Student: What are the target and the starting design, and how do they sit together?

The target, an ester cyclase from Actinomycetes: MHSLVSALLPTGTDPRSYTAEEQANIETVLRLRSAPFSQRKKYMHPAMVRHRWGFASLADITGMKDGAGYDARTCSDRVDTIEDLIAKGDRVWAVWTMRGTHTGQLFGIPATGRPIEVLETGIWRLQDGLVSEAWFFGDELRLLRQLGVVPDPLVRTAATLGPPVP

The starting minibinder: MSEEEREEIQKLIDKIFKLIDKLMRLAKGRNSRFARRAMRFLEDLVELVAYIKRNGVPTKATISYLRFMLKVLKKILRKFKKQ

Modelled complex:
Amino acid sequence: MHSLVSALLPTGTDPRSYTAEEQANIETVLRLRSAPFSQRKKYMHPAMVRHRWGFASLADITGMKDGAGYDARTCSDRVDTIEDLIAKGDRVWAVWTMRGTHTGQLFGIPATGRPIEVLETGIWRLQDGLVSEAWFFGDELRLLRQLGVVPDPLVRTAATLGPPVP
Amino acid sequence: MSEEEREEIQKLIDKIFKLIDKLMRLAKGRNSRFARRAMRFLEDLVELVAYIKRNGVPTKATISYLRFMLKVLKKILRKFKKQ
């Protein structure tokens, strides 16, 4: 578990450029992201809607709860580094690098001990001081390469390239 | 990778493509948020599995992942049967 509660803004962000509401929204999103899963409901509007794409949508599509995130169950040493963040009105947008070690089952793959480092992004809309809508996506191809599921795109074998082009 | 592992991966890929094809036909015939989201996932998965097949660098993680995807596809099928 790691904390974004300090309200640290990315390099180059001037908090004075945000309204009081925007600053509060940023803090709510940072607290939501840093909170243990069991404590996240208090930052969420009761009717909150999530928009997830790709494999991050598995829980929404299937009802499966396994392997949907890089939490203590799958990445016990997870650290998120905010790369950039902006707020405007009722929106907060962030991009971060998620780093950790593959220490538990993820996408059916038992712990490999391999390092994980992927860029992720989220967009949050807030209503009445609570997150009411969220969009999330991450670099899932890079994740699968790091887990060993797919080849590194810079490395090819003769079996996959076909005959050389003259 | 062993001959046995290569054969298992080929069987998994064949099953996955067959199930994706079935699920895409089911999703195309429906107009729901679930069906649209399932279609998008299926489109992405077919491309990923085709990439795995074309590149030929499978690992034990590849086998585990493909088995998990079969489990995911079966759960999607069950949800279509409930609609």

Tutor: The structures are computed rather than measured, as is every verdict on whether binding rises, falls or holds. The binder lays its second and third helices over a largely hydrophobic surface. Binder F41 touches target F55, L58 and I61, while binder Y65 sits among target F55, F107, I109, L144 and V149. Each trial mutates the current lead, initially this design.

Student: Is the D44E, I52H variant predicted to bind the target more strongly?

Tutor: No, it appears to bind more weakly, so we keep the starting design. In helix 2, binder D44 grazes target G54 and I52 rests on target V150. The variant has no reliable pose, so contacts cannot tell us which mutation is responsible.

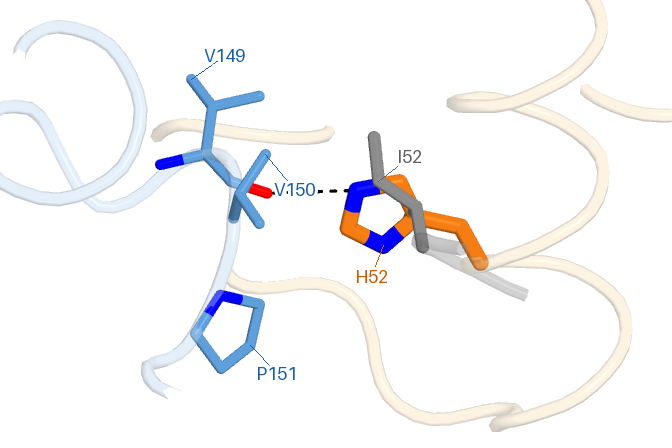
Binder I52H near target V149, V150 and P151, with the old side chain gray, the new one orange and target residues blue. In every panel, a dashed line is a polar contact in that particular model; some don't hold up in repeat predictions, and the text doesn't count them.

Student: Statement: Y51L, N55M and K75T would impair recognition of the target. True?

Tutor: Not true; predicted recognition stays steady, and the lead is unchanged. Binder L51 only brushes target V150, where tyrosine packed against it. M55 still meets target P151, and T75 keeps target T62 and M64, suggesting some freedom at these positions.

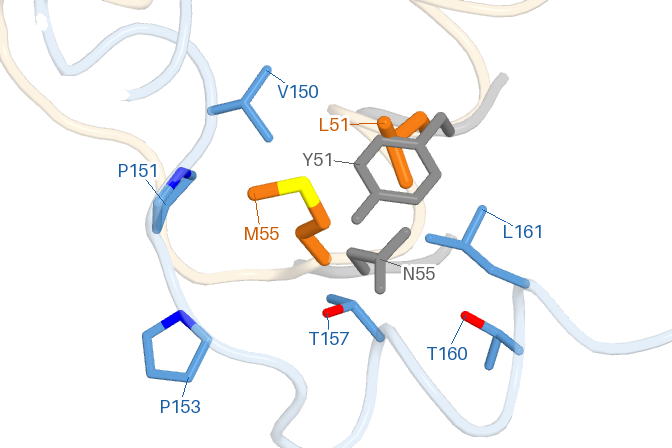
Binder N55M and Y51L near target V150 and P151.

Student: Briefly: F41I, I52V, R54S and binding?

Tutor: No clear predicted effect, so they are not kept. Binder I41 loses target F55 but holds L58 and I61, so a smaller hydrophobic group may suffice. V52 makes only glancing contact with target V150, and binder position 54 has no lasting contact either way.

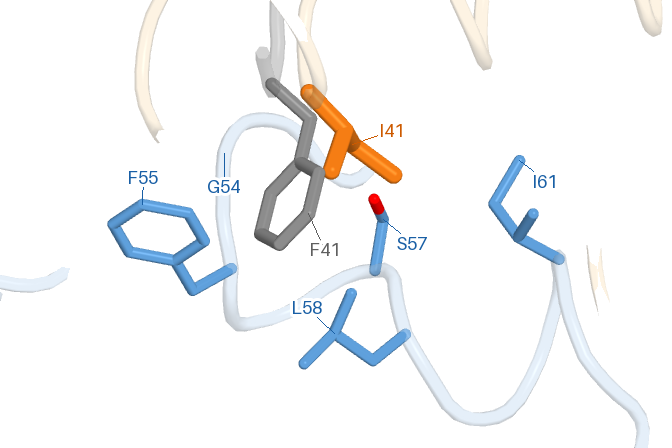
Binder F41I near target F55, L58 and I61.

Student: Is the R37Y, L48Y, K75V variant predicted to bind more strongly?

Tutor: No, it appears comparable, and the lead stays. Binder Y37 trades a salt bridge with target D60 for a hydrogen bond to target H51. Y48 keeps target F55 and L144 and adds a hydrogen bond to E140, while V75 loses target M64. Binder D44 also ends up near the like-charged E140, so gains and losses may cancel.

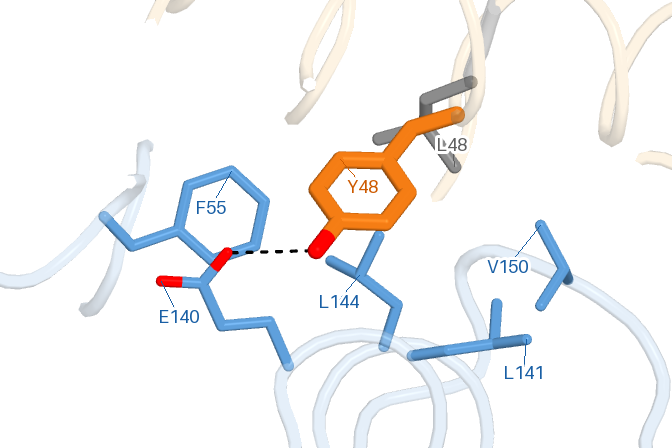
Binder L48Y near target F55, E140, L141 and L144.

Student: Statement: R54M, N55Q and Y65H would impair recognition. True?

Tutor: Not true; recognition is predicted to hold, leaving the same lead. In helix 3, binder H65 loses target L144 but hydrogen-bonds to the backbone of target F107, perhaps in compensation. Q55 retains target P151, and M54 stays clear of the interface.

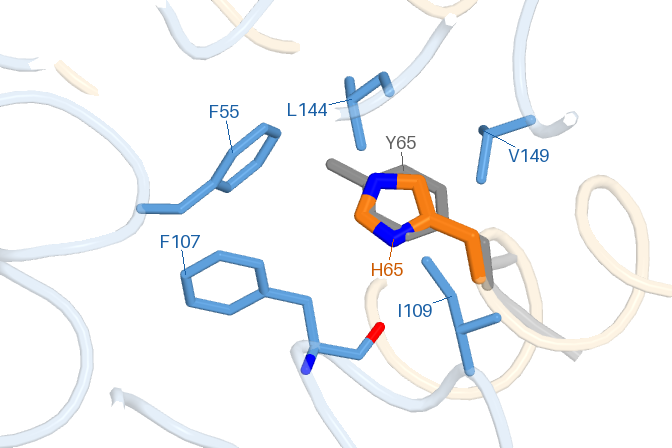
Binder Y65H near target F55, F107, I109, L144 and V149.

Student: Briefly: T62V, Y65F and binding?

Tutor: They improve predicted binding, and this becomes the current lead. Binder F65 keeps all of tyrosine's partners without the hydroxyl, which may be costly to bury among nonpolar residues. V62 gives up threonine's hydrogen bond to the backbone of target V149. Since they arrive together, neither earns the credit alone.

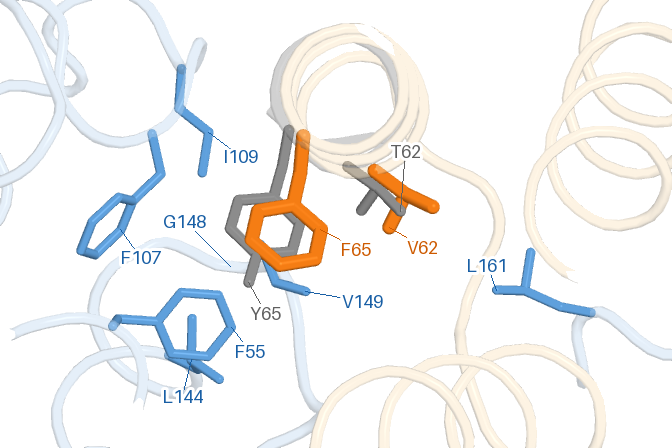
Binder Y65F and T62V near target F55, F107, I109, L144 and V149.

Student: Is the D44Q, F68H variant predicted to bind more strongly?

Tutor: Yes, it appears to, and both carry forward. Binder D44 had no stable partner, whereas neutral Q44 hydrogen-bonds to the backbone of target G54. Binder H68 keeps the ring's contacts with target F107 and G108, leaves M64, and hydrogen-bonds to D66. Either new bond could help, even as binder R37 loses its salt bridge.

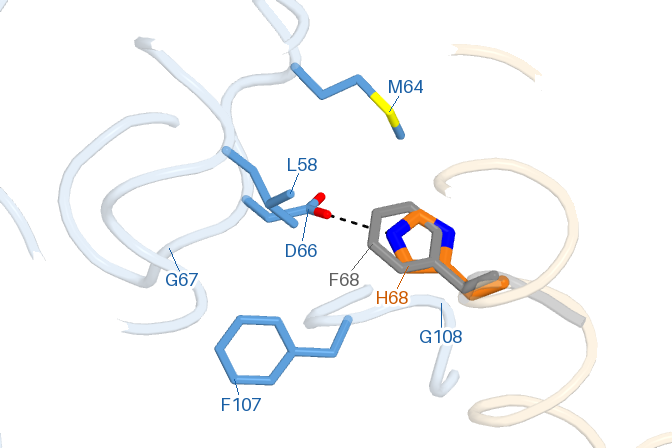
Binder F68H near target M64, D66, F107 and G108.

Student: Statement: T59V and K79M would impair recognition. True?

Tutor: True, predicted recognition would be greatly impaired, so both are dropped. Binder M79 still touches target T62 but loses lysine's hydrogen bond to the backbone of target I61. Loop residue 59 skims target G148 either way, and binder H68 loses its bond to D66. The K79 bond also vanished in trials with steady outcomes, so its loss alone is an unlikely explanation.

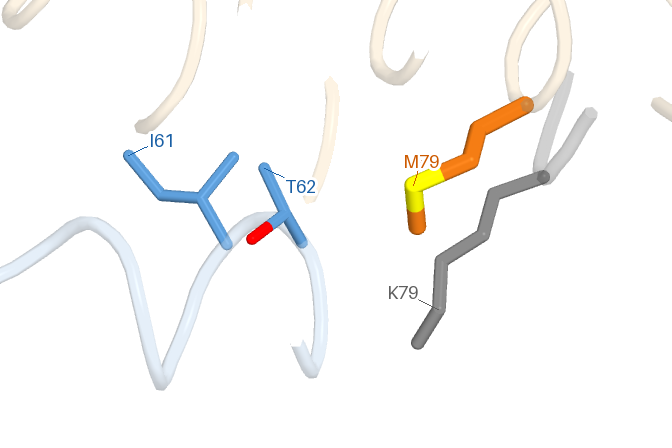
Binder K79M near target I61 and T62.

Student: Briefly: R40D, H68V and binding?

Tutor: They sharply impair predicted binding, and the lead stands. Binder R40 lay against target W53, which the short aspartate hardly reaches. V68 keeps target G108 but loses F107 and the bond to D66. Both probably leave useful surface uncovered.

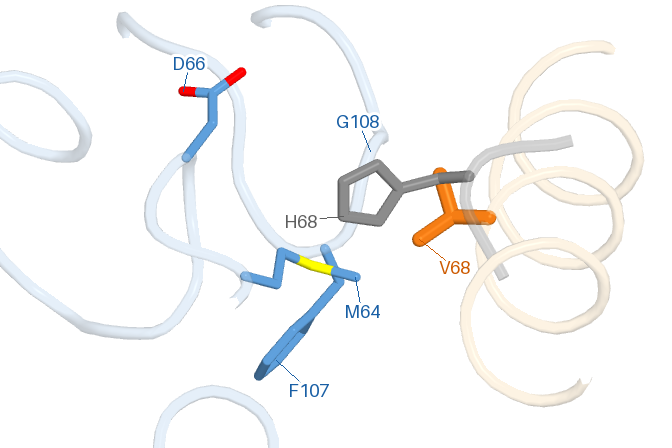
Binder H68V near target D66, F107 and G108.

Student: Is the A38L, Y51A variant predicted to bind more strongly?

Tutor: No, it appears to bind far more weakly and is discarded. Binder Y51 covered target V150 and P151, and alanine holds neither. L38 only grazes target I61, as A38 did. Leucine was tolerated at 51, so some bulk there may matter, though L38 could also be responsible.

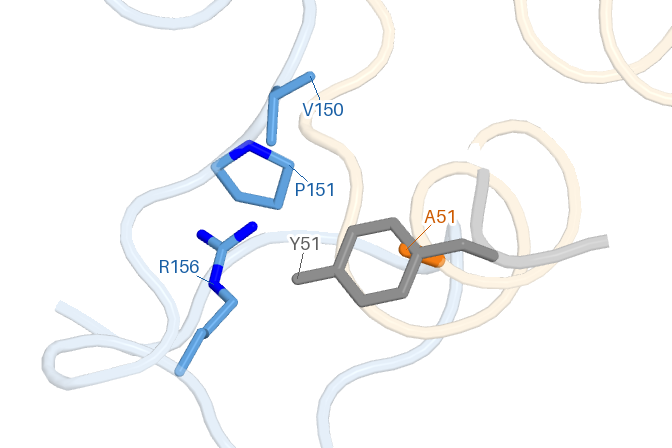
Binder Y51A near target V150, P151 and R156.

Student: Statement: V57M and F65W would impair recognition. True?

Tutor: True, predicted recognition would be severely impaired, so neither stays. Binder W65 loses target F107 and L144, and binder L48 also slips off L144. Tryptophan may be too large for this site. Binder loop position 57 has no regular target contact, but M57 could affect the fold.

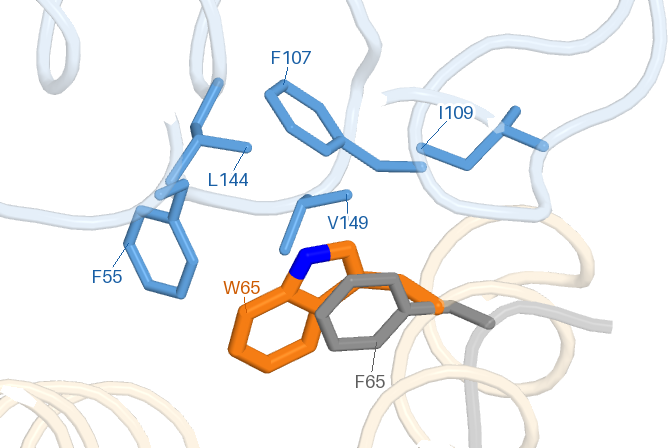
Binder F65W near target F55, F107, I109, L144 and V149.

Student: Briefly: F41P, I76N and binding?

Tutor: They impair predicted binding and are set aside. Binder P41 retains only target L58, losing G54, F55 and I61, and a mid-helix proline may distort the backbone. N76 exchanges hydrophobic contact with target I61 for a hydrogen bond to the backbone of L58, which seems insufficient compensation.

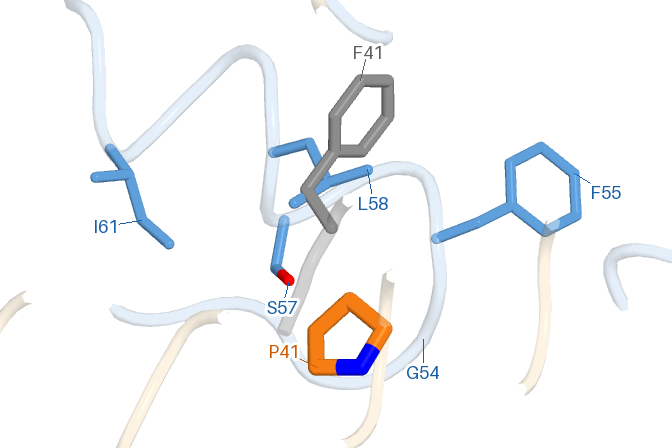
Binder F41P near target G54, F55, L58 and I61.

Student: Is the L45I, F65Y variant predicted to bind more strongly?

Tutor: No, it appears much weaker, and the lead remains. Binder I45 still meets target F55, and Y65 has the same partners as F65, so contacts explain little. A buried hydroxyl would fit the earlier gain with Y65F, but isoleucine's branching near the backbone could also strain helix 2.

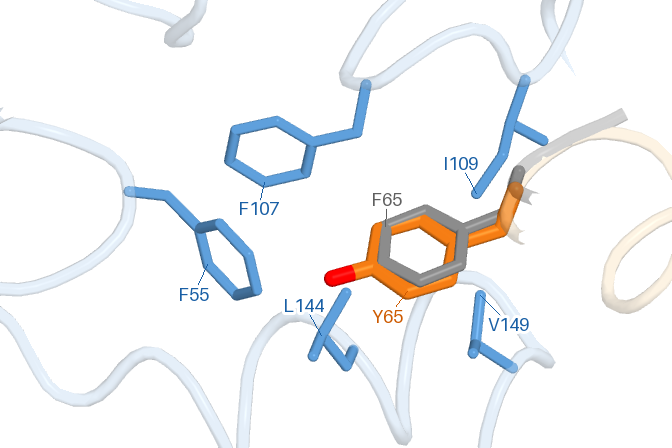
Binder F65Y near target F55, F107, I109, L144 and V149.

Student: Statement: Q44R and H68F would impair recognition. True?

Tutor: True, predicted recognition would be impaired, so the lead keeps Q44 and H68. Binder R44 swaps the bond to target G54 for a salt bridge with E140. F68 retains target F107 and G108 and regains M64, but cannot hydrogen-bond to D66. Those new contacts seem not to repay the losses.

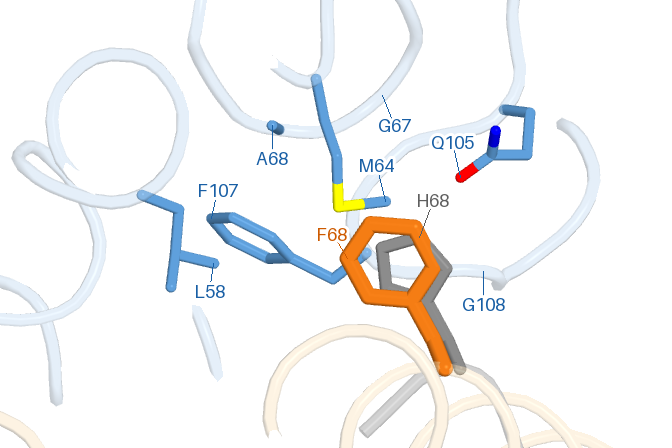
Binder H68F near target M64, F107 and G108.

Student: Briefly: R37K, A61P, V72G and binding?

Tutor: They improve predicted binding, giving a new lead. Binder P61 settles against target G148, which alanine only grazed, and proline often suits the start of a helix. K37 keeps target I61 but leaves D60. G72 largely releases target L58 and M64, while binder H68 picks up M64. Binder Q44 now packs against target G54 and F55 without its hydrogen bond. No single cause can be isolated.

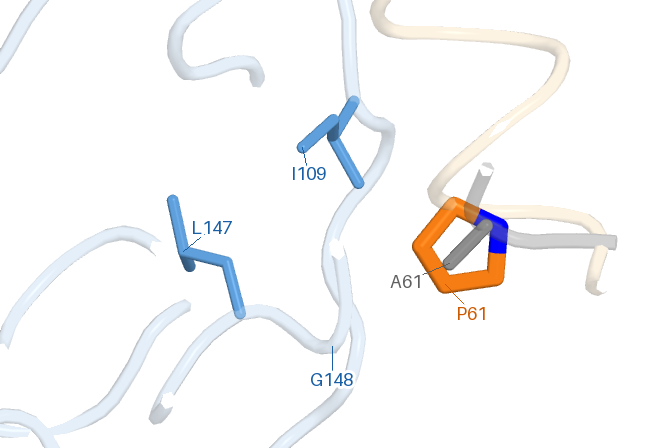
Binder A61P near target I109, L147 and G148.

Student: Which design is best overall?

Tutor: This last one, which carries R37K, D44Q, A61P, T62V, Y65F, F68H and V72G. Its modelled interface is confident, and it is predicted to bind far better than the start.

Its sequence: MSEEEREEIQKLIDKIFKLIDKLMRLAKGRNSRFARKAMRFLEQLVELVAYIKRNGVPTKPVISFLRHMLKGLKKILRKFKKQ

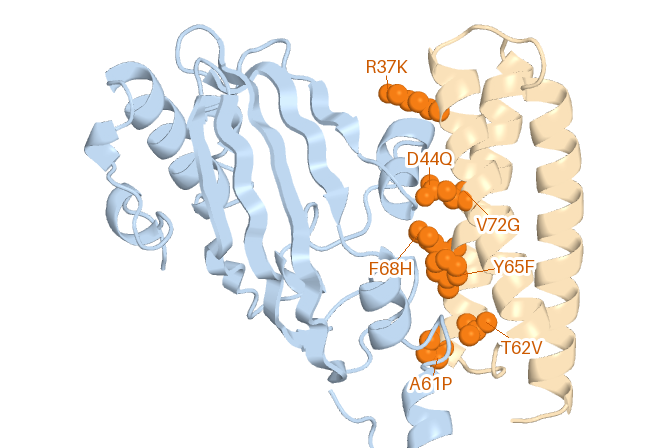
The final complex, with the target pale blue, the binder pale orange and side chains that differ from the start as orange spheres.

Student: What does this target want from a binder?

Tutor: The predictions favor a hydrophobic center with selected polar contacts around it, though every trial combines mutations, so individual preferences are inferences. Binder 41, 45 and 48 cover target F55, with 41 also reaching L58 and I61, and they suit nonpolar side chains. Phenylalanine is favored at binder 65, against target F107, I109, L144 and V149.

Around that center, they favor histidine at binder 68 to bond with target D66, neutral glutamine at 44, and proline at 61 and valine at 62 against target G148 and V149. They also support keeping R40 on target W53, a sizable residue at 51 near target P151, and I76 and K79 by target I61 and T62.

They argue against tryptophan or a return to tyrosine at binder 65, proline at 41, charge at 44, and shrinking 40, 51 or 68 until their contacts disappear.